# Reshaping a minibinder against a DNA alkylation repair protein

The starting design was a helical minibinder of 75 residues, modelled against a DNA alkylation repair protein from Gammaproteobacteria. All structures and binding effects described here were predicted by computer, and none was measured in a laboratory.

Target sequence: MASLLKEVFNKAFLQQLSALCQHHCPAFDTETFLQHTQGSDWDQLELKARVRCISQALHQSLHLDYADAIAILIPISSHFSGLQGFVFADYVEVYGLNAPATSFQALAHFTCFSTGEFAIRPFFLRYPELTLNQMKAWAGSDNLHLRRLASEGARPRLPWGMALKNFKKDPSPLVPILEQLKTDQQPYVQRSVANHLNDISKDNPELVLDLAQRWCGQHQITDWIIKHALRGLLKQGHPRALSLFGLQQLPLQLQLTLVNATVSAEQPLHFAIELTGPSPLDAKLRLEYKIGYRKKSGQLNYKVFQLSNKAWTGQTLRFERRHAFVDLTTRKHYPGQHHLQIMLNGHCHAESFFDLVVN

Starting binder: MLLKIFEELTKDFPFEENEEELDSLKQQFDNASDEEKEEVLEAYKDEFGLKSVDDLEDYFEDTVEKFIDILNLYS

The predicted pose of the binder on its target:
Amino acid sequence: MASLLKEVFNKAFLQQLSALCQHHCPAFDTETFLQHTQGSDWDQLELKARVRCISQALHQSLHLDYADAIAILIPISSHFSGLQGFVFADYVEVYGLNAPATSFQALAHFTCFSTGEFAIRPFFLRYPELTLNQMKAWAGSDNLHLRRLASEGARPRLPWGMALKNFKKDPSPLVPILEQLKTDQQPYVQRSVANHLNDISKDNPELVLDLAQRWCGQHQITDWIIKHALRGLLKQGHPRALSLFGLQQLPLQLQLTLVNATVSAEQPLHFAIELTGPSPLDAKLRLEYKIGYRKKSGQLNYKVFQLSNKAWTGQTLRFERRHAFVDLTTRKHYPGQHHLQIMLNGHCHAESFFDLVVN
Amino acid sequence: MLLKIFEELTKDFPFEENEEELDSLKQQFDNASDEEKEEVLEAYKDEFGLKSVDDLEDYFEDTVEKFIDILNLYS
Repeated sequence: MASLLKEVFNKAFLQQLSALCQHHCPAFDTETFLQHTQGSDWDQLELKARVRCISQALHQSLHLDYADAIAILIPISSHFSGLQGFVFADYVEVYGLNAPATSFQALAHFTCFSTGEFAIRPFFLRYPELTLNQMKAWAGSDNLHLRRLASEGARPRLPWGMALKNFKKDPSPLVPILEQLKTDQQPYVQRSVANHLNDISKDNPELVLDLAQRWCGQHQITDWIIKHALRGLLKQGHPRALSLFGLQQLPLQLQLTLVNATVSAEQPLHFAIELTGPSPLDAKLRLEYKIGYRKKSGQLNYKVFQLSNKAWTGQTLRFERRHAFVDLTTRKHYPGQHHLQIMLNGHCHAESFFDLVVN
Repeated sequence: MLLKIFEELTKDFPFEENEEELDSLKQQFDNASDEEKEEVLEAYKDEFGLKSVDDLEDYFEDTVEKFIDILNLYS
């Protein structure tokens, strides 16, 4: 059985951390630190609760003003990385809000070995202009971890983090950061920028579409970022998103034929599609089908499946598919009427109903 | 079971340390019934600003990707 993530915060870690603290700060209260981290509900604490417990134990045991504590923790933090490094950014989150200059300096160091993306969030609420200016400066850094923090820390909908409600409403102050990073050579930064734009697209789709329209076709990295960022709008069939990628509604005729209208575990749904239309267009075809699965409630829940991606050549295209309705360990099928829709470039061109029977 | 997996991933991270096991949790989520996913959505839609099951699936995948980055990038 593999170990739990919280077990990276174990007795050996606590002993190493306390020893480093004692070395850098002879007055460090090792007894209080170990009592705080080993005399409580430690075994019952999950990952985040262990991180917070350690941060609080450091505070209780250093007996230093915040700036002096940070000066101790910076060299210590270089001995840890990944999950173990979370404790240092968390110390800033808990104790650093009233000292933004010291805290930003600390996070700039800590984020190189772990991540400062969560700890920066309260600073956006308390010091919105100051924090945004710091993120803009980090976006120009030679250090990829600082550039990634500049994007990830400002995400309106950061997973694990508090939402930044002001940026959900008005993300325009973030645009200069994203403009600066749109050609970043580091995949770690590229993924952050794409996910940041995806966040924005959920509350402000037109802003992201306007950016994408201006950026499209100028740089290979930027084109990847745009496509990844618009993944939700593309799945929803947003007309502007589809148009940006040449997935517009086409003047084609689509004929759907069901071979069988009754489906079971032994007899899959069998259907055929024929596309006809005018002479060659400079256009791409994205063919998908949706199955409206009958739920226990009697409502339909839709899933999308790929059929084909092709260029339209003017020649008639034919497709044939069989779709199974065999129970999986995690999916049950309910008898009754189901729905088939054929999607061409995000638009429904044909549909039919069929009946699922179960033995 | 899916509600517990989602809560663990988003709140306390009691998941296993390696990439294969995070991929297994992603598979369990992807293969969950629509009823289970709708239960999770209803429980957390306001907290995470989720409008649909598609949003929930996107949030879950983003979270798994973040864990994989944490485990692999800061080594």

The binder's fourth helix lay along a strongly charged surface. Its Asp54, Asp58, Asp62 and Asp69 paired with target lysines and arginines, while its Lys66 paired with target Glu117 and Glu152. Binder Phe13, Thr63, Phe67 and Ile70 gathered around target Trp160, and just beyond the helix, binder Tyr74 settled among target Phe113, His145 and Tyr188.

Each round was compared with the parent, the best design up to that point.

## 1. p.Tyr74Phe

Predicted affinity stayed about the same with p.Tyr74Phe, and the parent was kept. In the binder's terminal loop, tyrosine had hydrogen-bonded to target Tyr188 and the backbone of Thr111 and Ser114. Phenylalanine lost those bonds and rested against target Ser81 and Phe113, suggesting that the hydroxyl was dispensable in this parent.

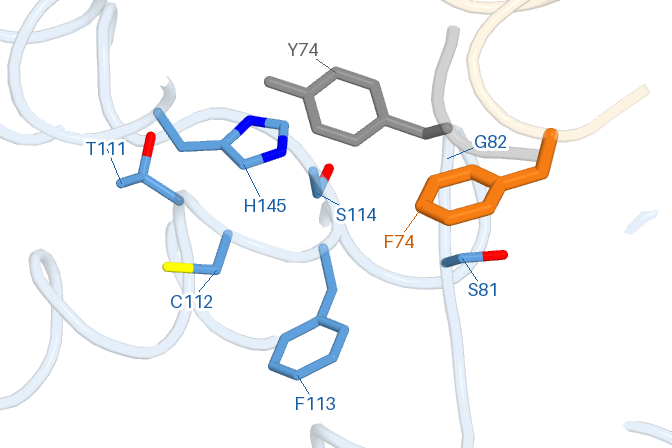
Binder p.Tyr74Phe, with the old side chain in gray, the new one in orange, and target residues including Ser81, Phe113 and His145 in blue. Only one of the repeated predictions is pictured each time, with dashes for its possible hydrogen bonds; the description keeps to bonds found in a majority of the models.

## 2. p.Lys11Leu/p.Asn18Met/p.Ala32Thr/p.Glu38Asp

The combination p.Lys11Leu/p.Asn18Met/p.Ala32Thr/p.Glu38Asp roughly matched the parent in silico and was set aside. Binder Leu11, in the first helix, met target Glu46, and Met18, in the following loop, met target Leu5. Binder Thr32 made no lasting contact, while the shorter Asp38 lost a salt bridge to target Lys295. Gains and losses may have cancelled.

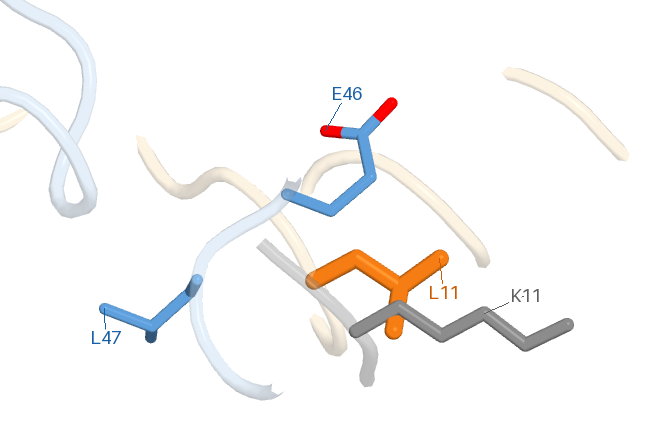
Binder p.Lys11Leu beside target Glu46 and Leu47, with the old binder overlaid on the new pose.

## 3. p.Glu17Asp/p.Ala32Ser/p.Asp62Asn/p.Lys66Ile

With p.Glu17Asp/p.Ala32Ser/p.Asp62Asn/p.Lys66Ile, the design was less likely to bind, by the model. It could not be placed reliably, leaving only the parent's contacts as a guide. Binder Asp62 had paired with target Arg155, and binder Lys66 with target Glu117 and Glu152. Neutralizing both helix positions plausibly cost those salt bridges, although the loop mutations could also have contributed.

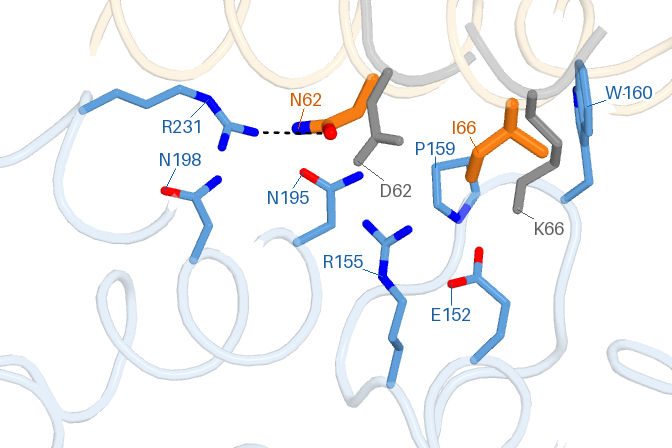
Binder p.Lys66Ile/p.Asp62Asn near target Glu152, Arg155 and Pro159.

## 4. p.Phe13Lys/p.Phe15Met/p.Asp69Pro/p.Leu71Thr

The variant p.Phe13Lys/p.Phe15Met/p.Asp69Pro/p.Leu71Thr underperformed in silico, and its position on the target was uncertain. In the parent's loop, Phe13 had touched target Leu47, Lys48 and Trp160, and Phe15 had touched target Leu5. Lysine brought charge to a largely nonpolar contact. Proline removed the binder acid paired with target Arg191 and may have distorted the fourth helix. No single cause was isolated.

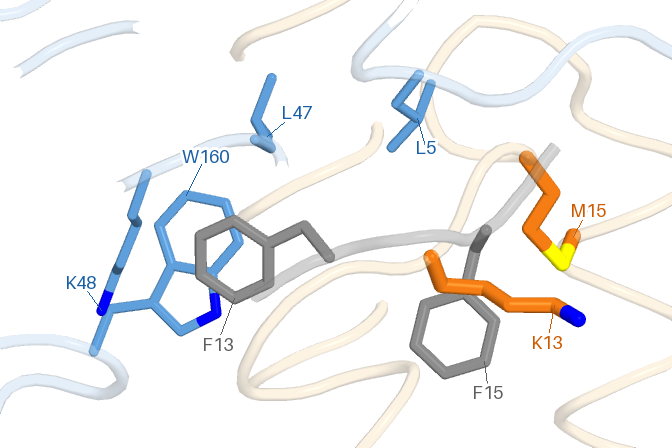
Binder p.Phe13Lys/p.Phe15Met overlaid on the parent's pose, beside target Leu5, Leu47, Lys48 and Trp160.

## 5. p.Thr10Ser

The mutation p.Thr10Ser was expected neither to help nor to hurt, so the parent remained. Threonine, in the binder's first helix, had only grazed target Lys48 and Trp160. Serine hydrogen-bonded to that tryptophan through its own backbone, and the missing methyl group apparently mattered little.

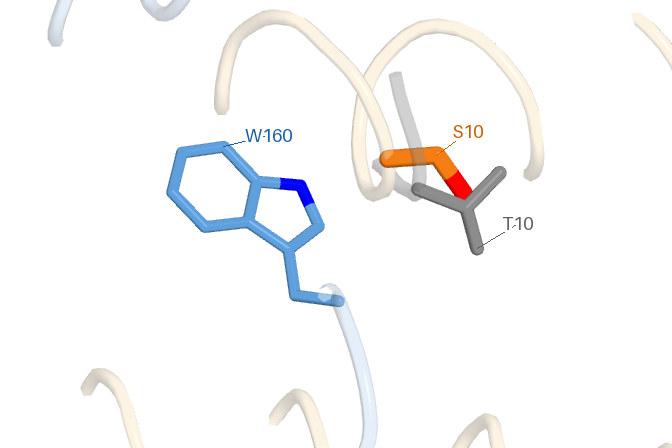
Binder p.Thr10Ser next to target Trp160.

## 6. p.Gly49Trp

Predicted affinity increased greatly with p.Gly49Trp, and this variant became the parent. Glycine, in the loop before the binder's fourth helix, had offered only a backbone hydrogen bond to target Arg157. Tryptophan spread across target Pro156, Arg157, Ala163, Leu164, Lys165 and Lys168. Its broad ring probably suited both the nonpolar residues and the hydrocarbon stems of the basic ones. Nearby, binder Asp55 gained a salt bridge to target Lys202.

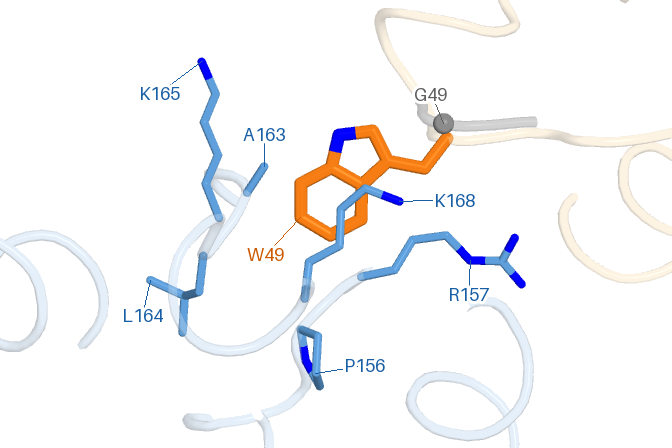
Binder p.Gly49Trp among target Pro156, Arg157, Ala163, Leu164, Lys165 and Lys168.

## 7. p.Phe13Trp/p.Glu16Phe/p.Tyr59Ala/p.Tyr74Leu

Together, p.Phe13Trp/p.Glu16Phe/p.Tyr59Ala/p.Tyr74Leu were expected to hurt badly. No dependable pose emerged, but alanine removed a fourth-helix ring that had leaned on target Arg157 and Pro159, and leucine replaced the ring beside target Phe113, His145 and Tyr188. Those losses, or the extra bulk at binder positions 13 and 16, could have been responsible.

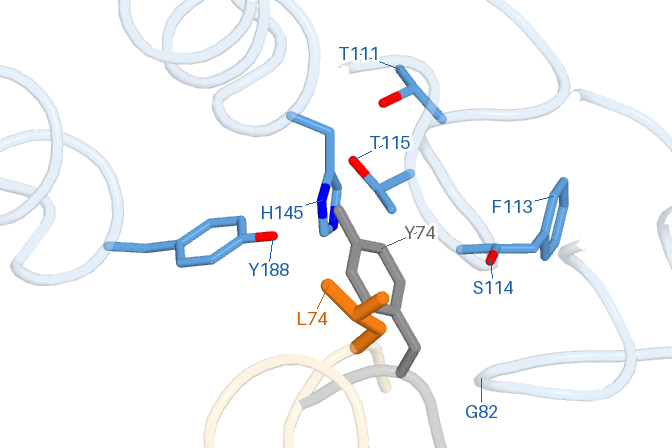
Binder p.Tyr74Leu with target Phe113, His145 and Tyr188.

## 8. p.Glu16Lys/p.Glu42Asn/p.Trp49Gly/p.Ser75Asp

The modelled interface deteriorated sharply under p.Glu16Lys/p.Glu42Asn/p.Trp49Gly/p.Ser75Asp. Returning binder position 49 to glycine uncovered the tryptophan's patch and left just a backbone bond to target Arg157. Binder Lys16 touched target Ala2, while Asn42 and Asp75 had no consistent partners. Given round 6, losing the tryptophan was the likeliest cause.

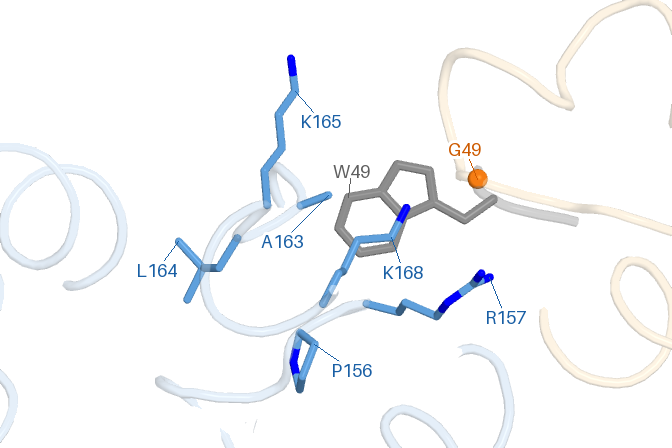
Binder p.Trp49Gly facing target Arg157, Ala163, Leu164 and Lys165.

## 9. p.Pro14Ile/p.Glu16Asp/p.Asp55Glu/p.Tyr59Arg

Predicted affinity decreased with p.Pro14Ile/p.Glu16Asp/p.Asp55Glu/p.Tyr59Arg. In the binder's loop, Ile14 reached target Glu46 and Asp16 remained peripheral. On its fourth helix, Glu55 kept the salt bridge to target Arg157 but lost the one to Lys202. Binder Arg59 traded tyrosine's packing for a hydrogen bond to the target's Arg157 backbone. A positive charge may have been a poor match for this basic surface.

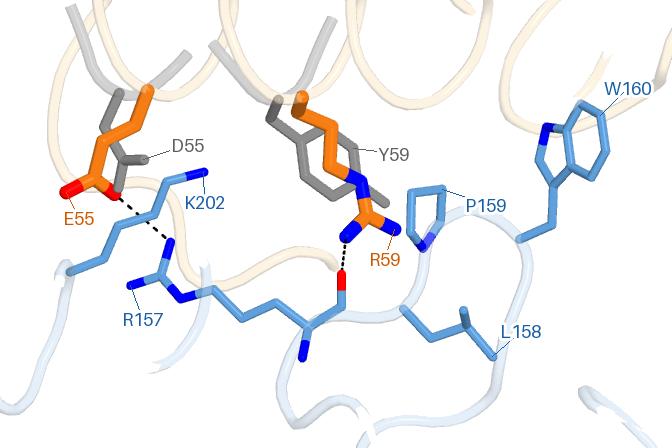
Binder p.Tyr59Arg/p.Asp55Glu near target Arg157, Pro159 and Lys202.

## 10. p.Glu17Phe/p.Glu38Asn/p.Glu57Gln/p.Leu73Glu

The variant p.Glu17Phe/p.Glu38Asn/p.Glu57Gln/p.Leu73Glu outperformed the parent in silico, and all four mutations were carried forward. At the end of the fourth helix, binder Glu73 kept leucine's contact with target Tyr188 and added His145, a plausible partner for a polar side chain. The other mutations shed interactions, including the salt bridges from binder Glu57 to target Lys235 and Lys303. The contacts pointed to Glu73, though this round alone could not assign credit.

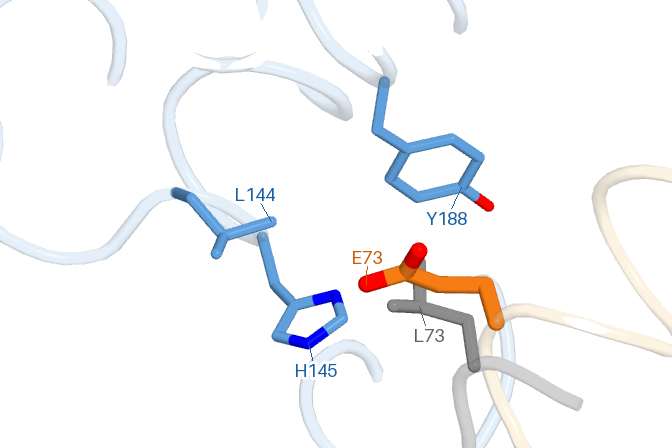
Binder p.Leu73Glu beside target Leu144, His145 and Tyr188.

## 11. p.Asp12Met/p.Asn31Asp/p.Glu73Ile/p.Tyr74Trp

By the model, p.Asp12Met/p.Asn31Asp/p.Glu73Ile/p.Tyr74Trp made binding far less likely. Binder Asp31 engaged target Lys295, and Met12 settled against target Leu47, Phe86 and Trp160. However, binder Phe13 lost target Leu47, Leu83 and Trp160, as though methionine had displaced it. Binder Ile73 and Trp74 both lost target His145, and the tyrosine's hydrogen bonds vanished. The new contacts seemed to come at the expense of established ones.

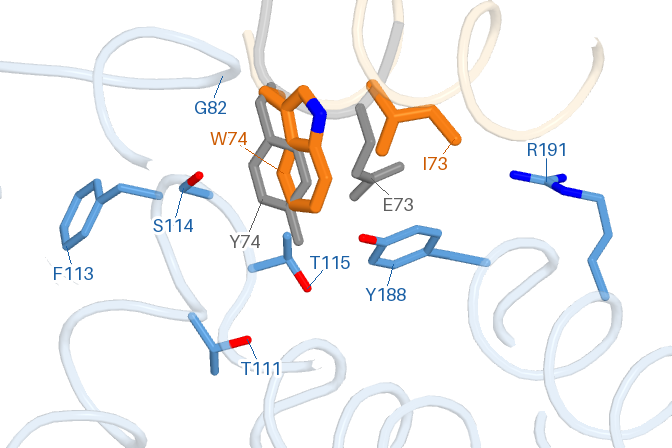
Binder p.Tyr74Trp/p.Glu73Ile with target Gly82, Ser114, Thr115 and Tyr188.

## 12. p.Glu73Leu

On its own, the reversion p.Glu73Leu decreased predicted affinity. Leucine still touched target Tyr188 but no longer His145, and farther away binder Phe13 lost target Leu83. This isolated one mutation from round 10 and supported a contribution from glutamate, perhaps because its length and polar tip suited the histidine's surroundings.

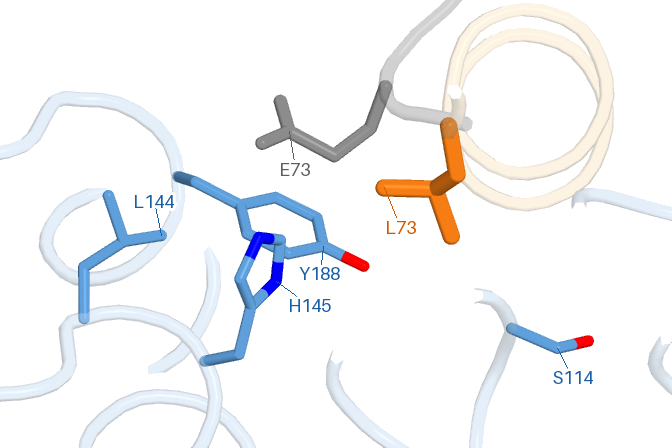
Binder p.Glu73Leu near target Ser114, Leu144, His145 and Tyr188.

## 13. p.Leu9Phe/p.Asp58Glu/p.Glu73Asp/p.Tyr74Phe

The set p.Leu9Phe/p.Asp58Glu/p.Glu73Asp/p.Tyr74Phe underperformed by a wide margin in silico. Binder Phe9 lost a backbone bond to target Trp160, and Glu58 kept its salt bridges but lost a hydrogen bond to target Asn198. The shorter Asp73 exchanged target His145 for Arg191, while Phe74 lacked the hydroxyl's bonds. The binder also shifted, and its Phe13 lost target Leu47, Leu83 and Trp160. Chemically modest changes had apparently added up.

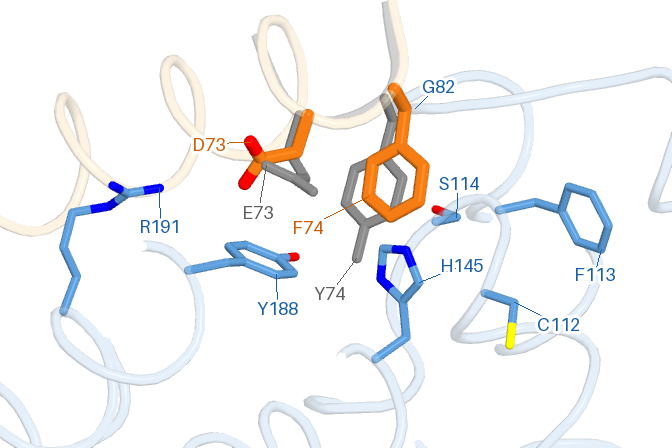
Binder p.Tyr74Phe/p.Glu73Asp among target Phe113, His145, Tyr188 and Arg191.

## 14. p.Phe13Tyr

The single mutation p.Phe13Tyr was expected to hurt. The loop's ring stayed against target Leu47, Phe86 and Trp160 but exchanged Leu83 for Phe118. Burying a hydroxyl among these nonpolar residues was probably unfavorable. Elsewhere, binder Glu73 lost its contact with target His145, and binder Tyr74 lost its hydrogen bond to the same histidine.

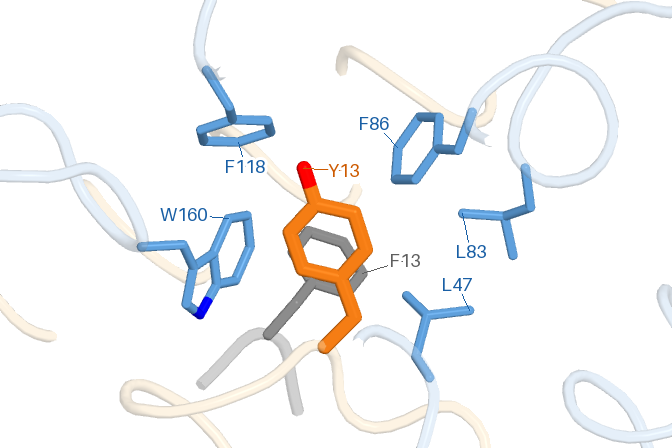
Binder p.Phe13Tyr among target Leu47, Leu83, Phe86, Phe118 and Trp160.

## 15. p.Pro14Asn/p.Phe17Tyr/p.Val53Ile/p.Phe67Ala

The modelled interface improved with p.Pro14Asn/p.Phe17Tyr/p.Val53Ile/p.Phe67Ala, making this variant the parent. Where proline had touched target Trp160, binder Asn14 hydrogen-bonded to target Glu46 and the backbone of Leu47 and Lys48. Unlike proline, asparagine could donate hydrogen bonds, which may have secured the loop. Binder Asp12 also gained a salt bridge to target Lys48.

On the fourth helix, Ala67 kept target Trp160 but lost Leu5, and Ile53 had no lasting partner. Binder Tyr17 only brushed target Leu5. Asn14 offered the clearest explanation, but was not tested alone.

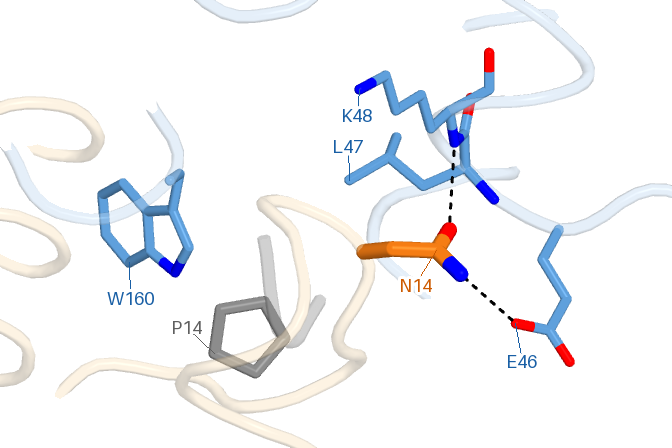
Binder p.Pro14Asn beside target Glu46, Leu47, Lys48 and Trp160.

## 16. p.Asn14Tyr/p.Ser33Asn/p.Thr63Leu/p.Tyr74Leu

With p.Asn14Tyr/p.Ser33Asn/p.Thr63Leu/p.Tyr74Leu, predicted affinity decreased steeply. Binder Tyr14 lost all of asparagine's hydrogen bonds, and Leu74 kept only part of tyrosine's packing and none of its hydrogen bonds. Binder Leu63 still touched target Pro159 and Trp160, while Asn33 gained bonds to the target backbone at Thr329 and Thr330. The losses at positions 14 and 74 probably dominated, though their shares could not be separated.

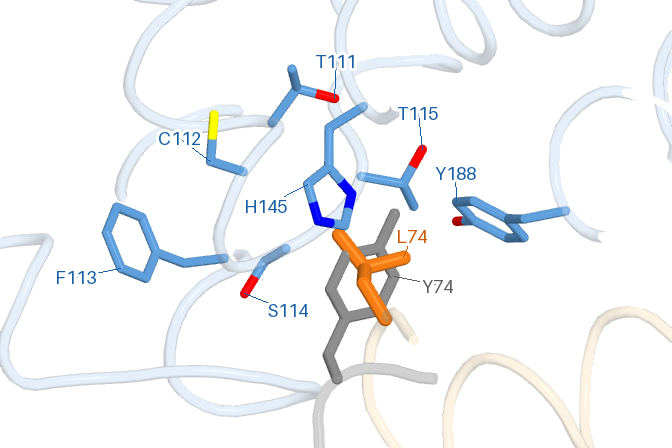
Binder p.Tyr74Leu against target Phe113, Ser114, His145 and Tyr188.

## The best design and what the target wanted

The round 15 variant ranked highest, far outperforming the start in silico. It carried p.Pro14Asn/p.Glu17Tyr/p.Glu38Asn/p.Gly49Trp/p.Val53Ile/p.Glu57Gln/p.Phe67Ala/p.Leu73Glu.

Final binder: MLLKIFEELTKDFNFEYNEEELDSLKQQFDNASDEEKNEVLEAYKDEFWLKSIDDLQDYFEDTVEKAIDILNEYS

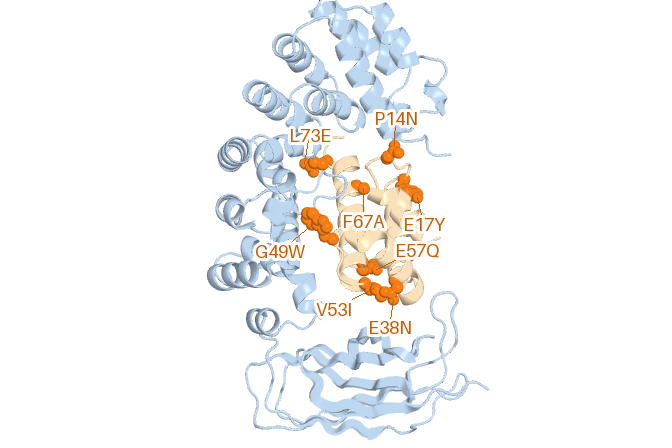
The final complex, with the target in pale blue, the binder in pale orange, and side chains that differ from the start as orange spheres.

The predictions most clearly favored tryptophan at binder position 49, covering the patch around target Arg157, Ala163 and Lys165. Single mutations also favored phenylalanine over tyrosine at 13, in the nonpolar site beside target Trp160, and glutamate over leucine at 73, near target His145 and Tyr188. The Glu73 contact with histidine was absent from the final model, so that explanation remained tentative.

Grouped mutations gave less direct support to a hydrogen-bonding asparagine at 14 and to matched charges along the fourth helix: aspartates at 55, 58, 62 and 69 facing the target's basic residues, and Lys66 facing its glutamates. Position 74 seemed to want a tyrosine-sized aromatic ring. Phenylalanine was tolerated alone in the starting design, whereas leucine and tryptophan appeared only in much poorer variants.

Overall, the predictions favored keeping these aromatic anchors and charge pairs intact, and avoiding glycine at 49, polar groups at 13, proline within the fourth helix, and neighbors that could crowd Phe13 out of its site.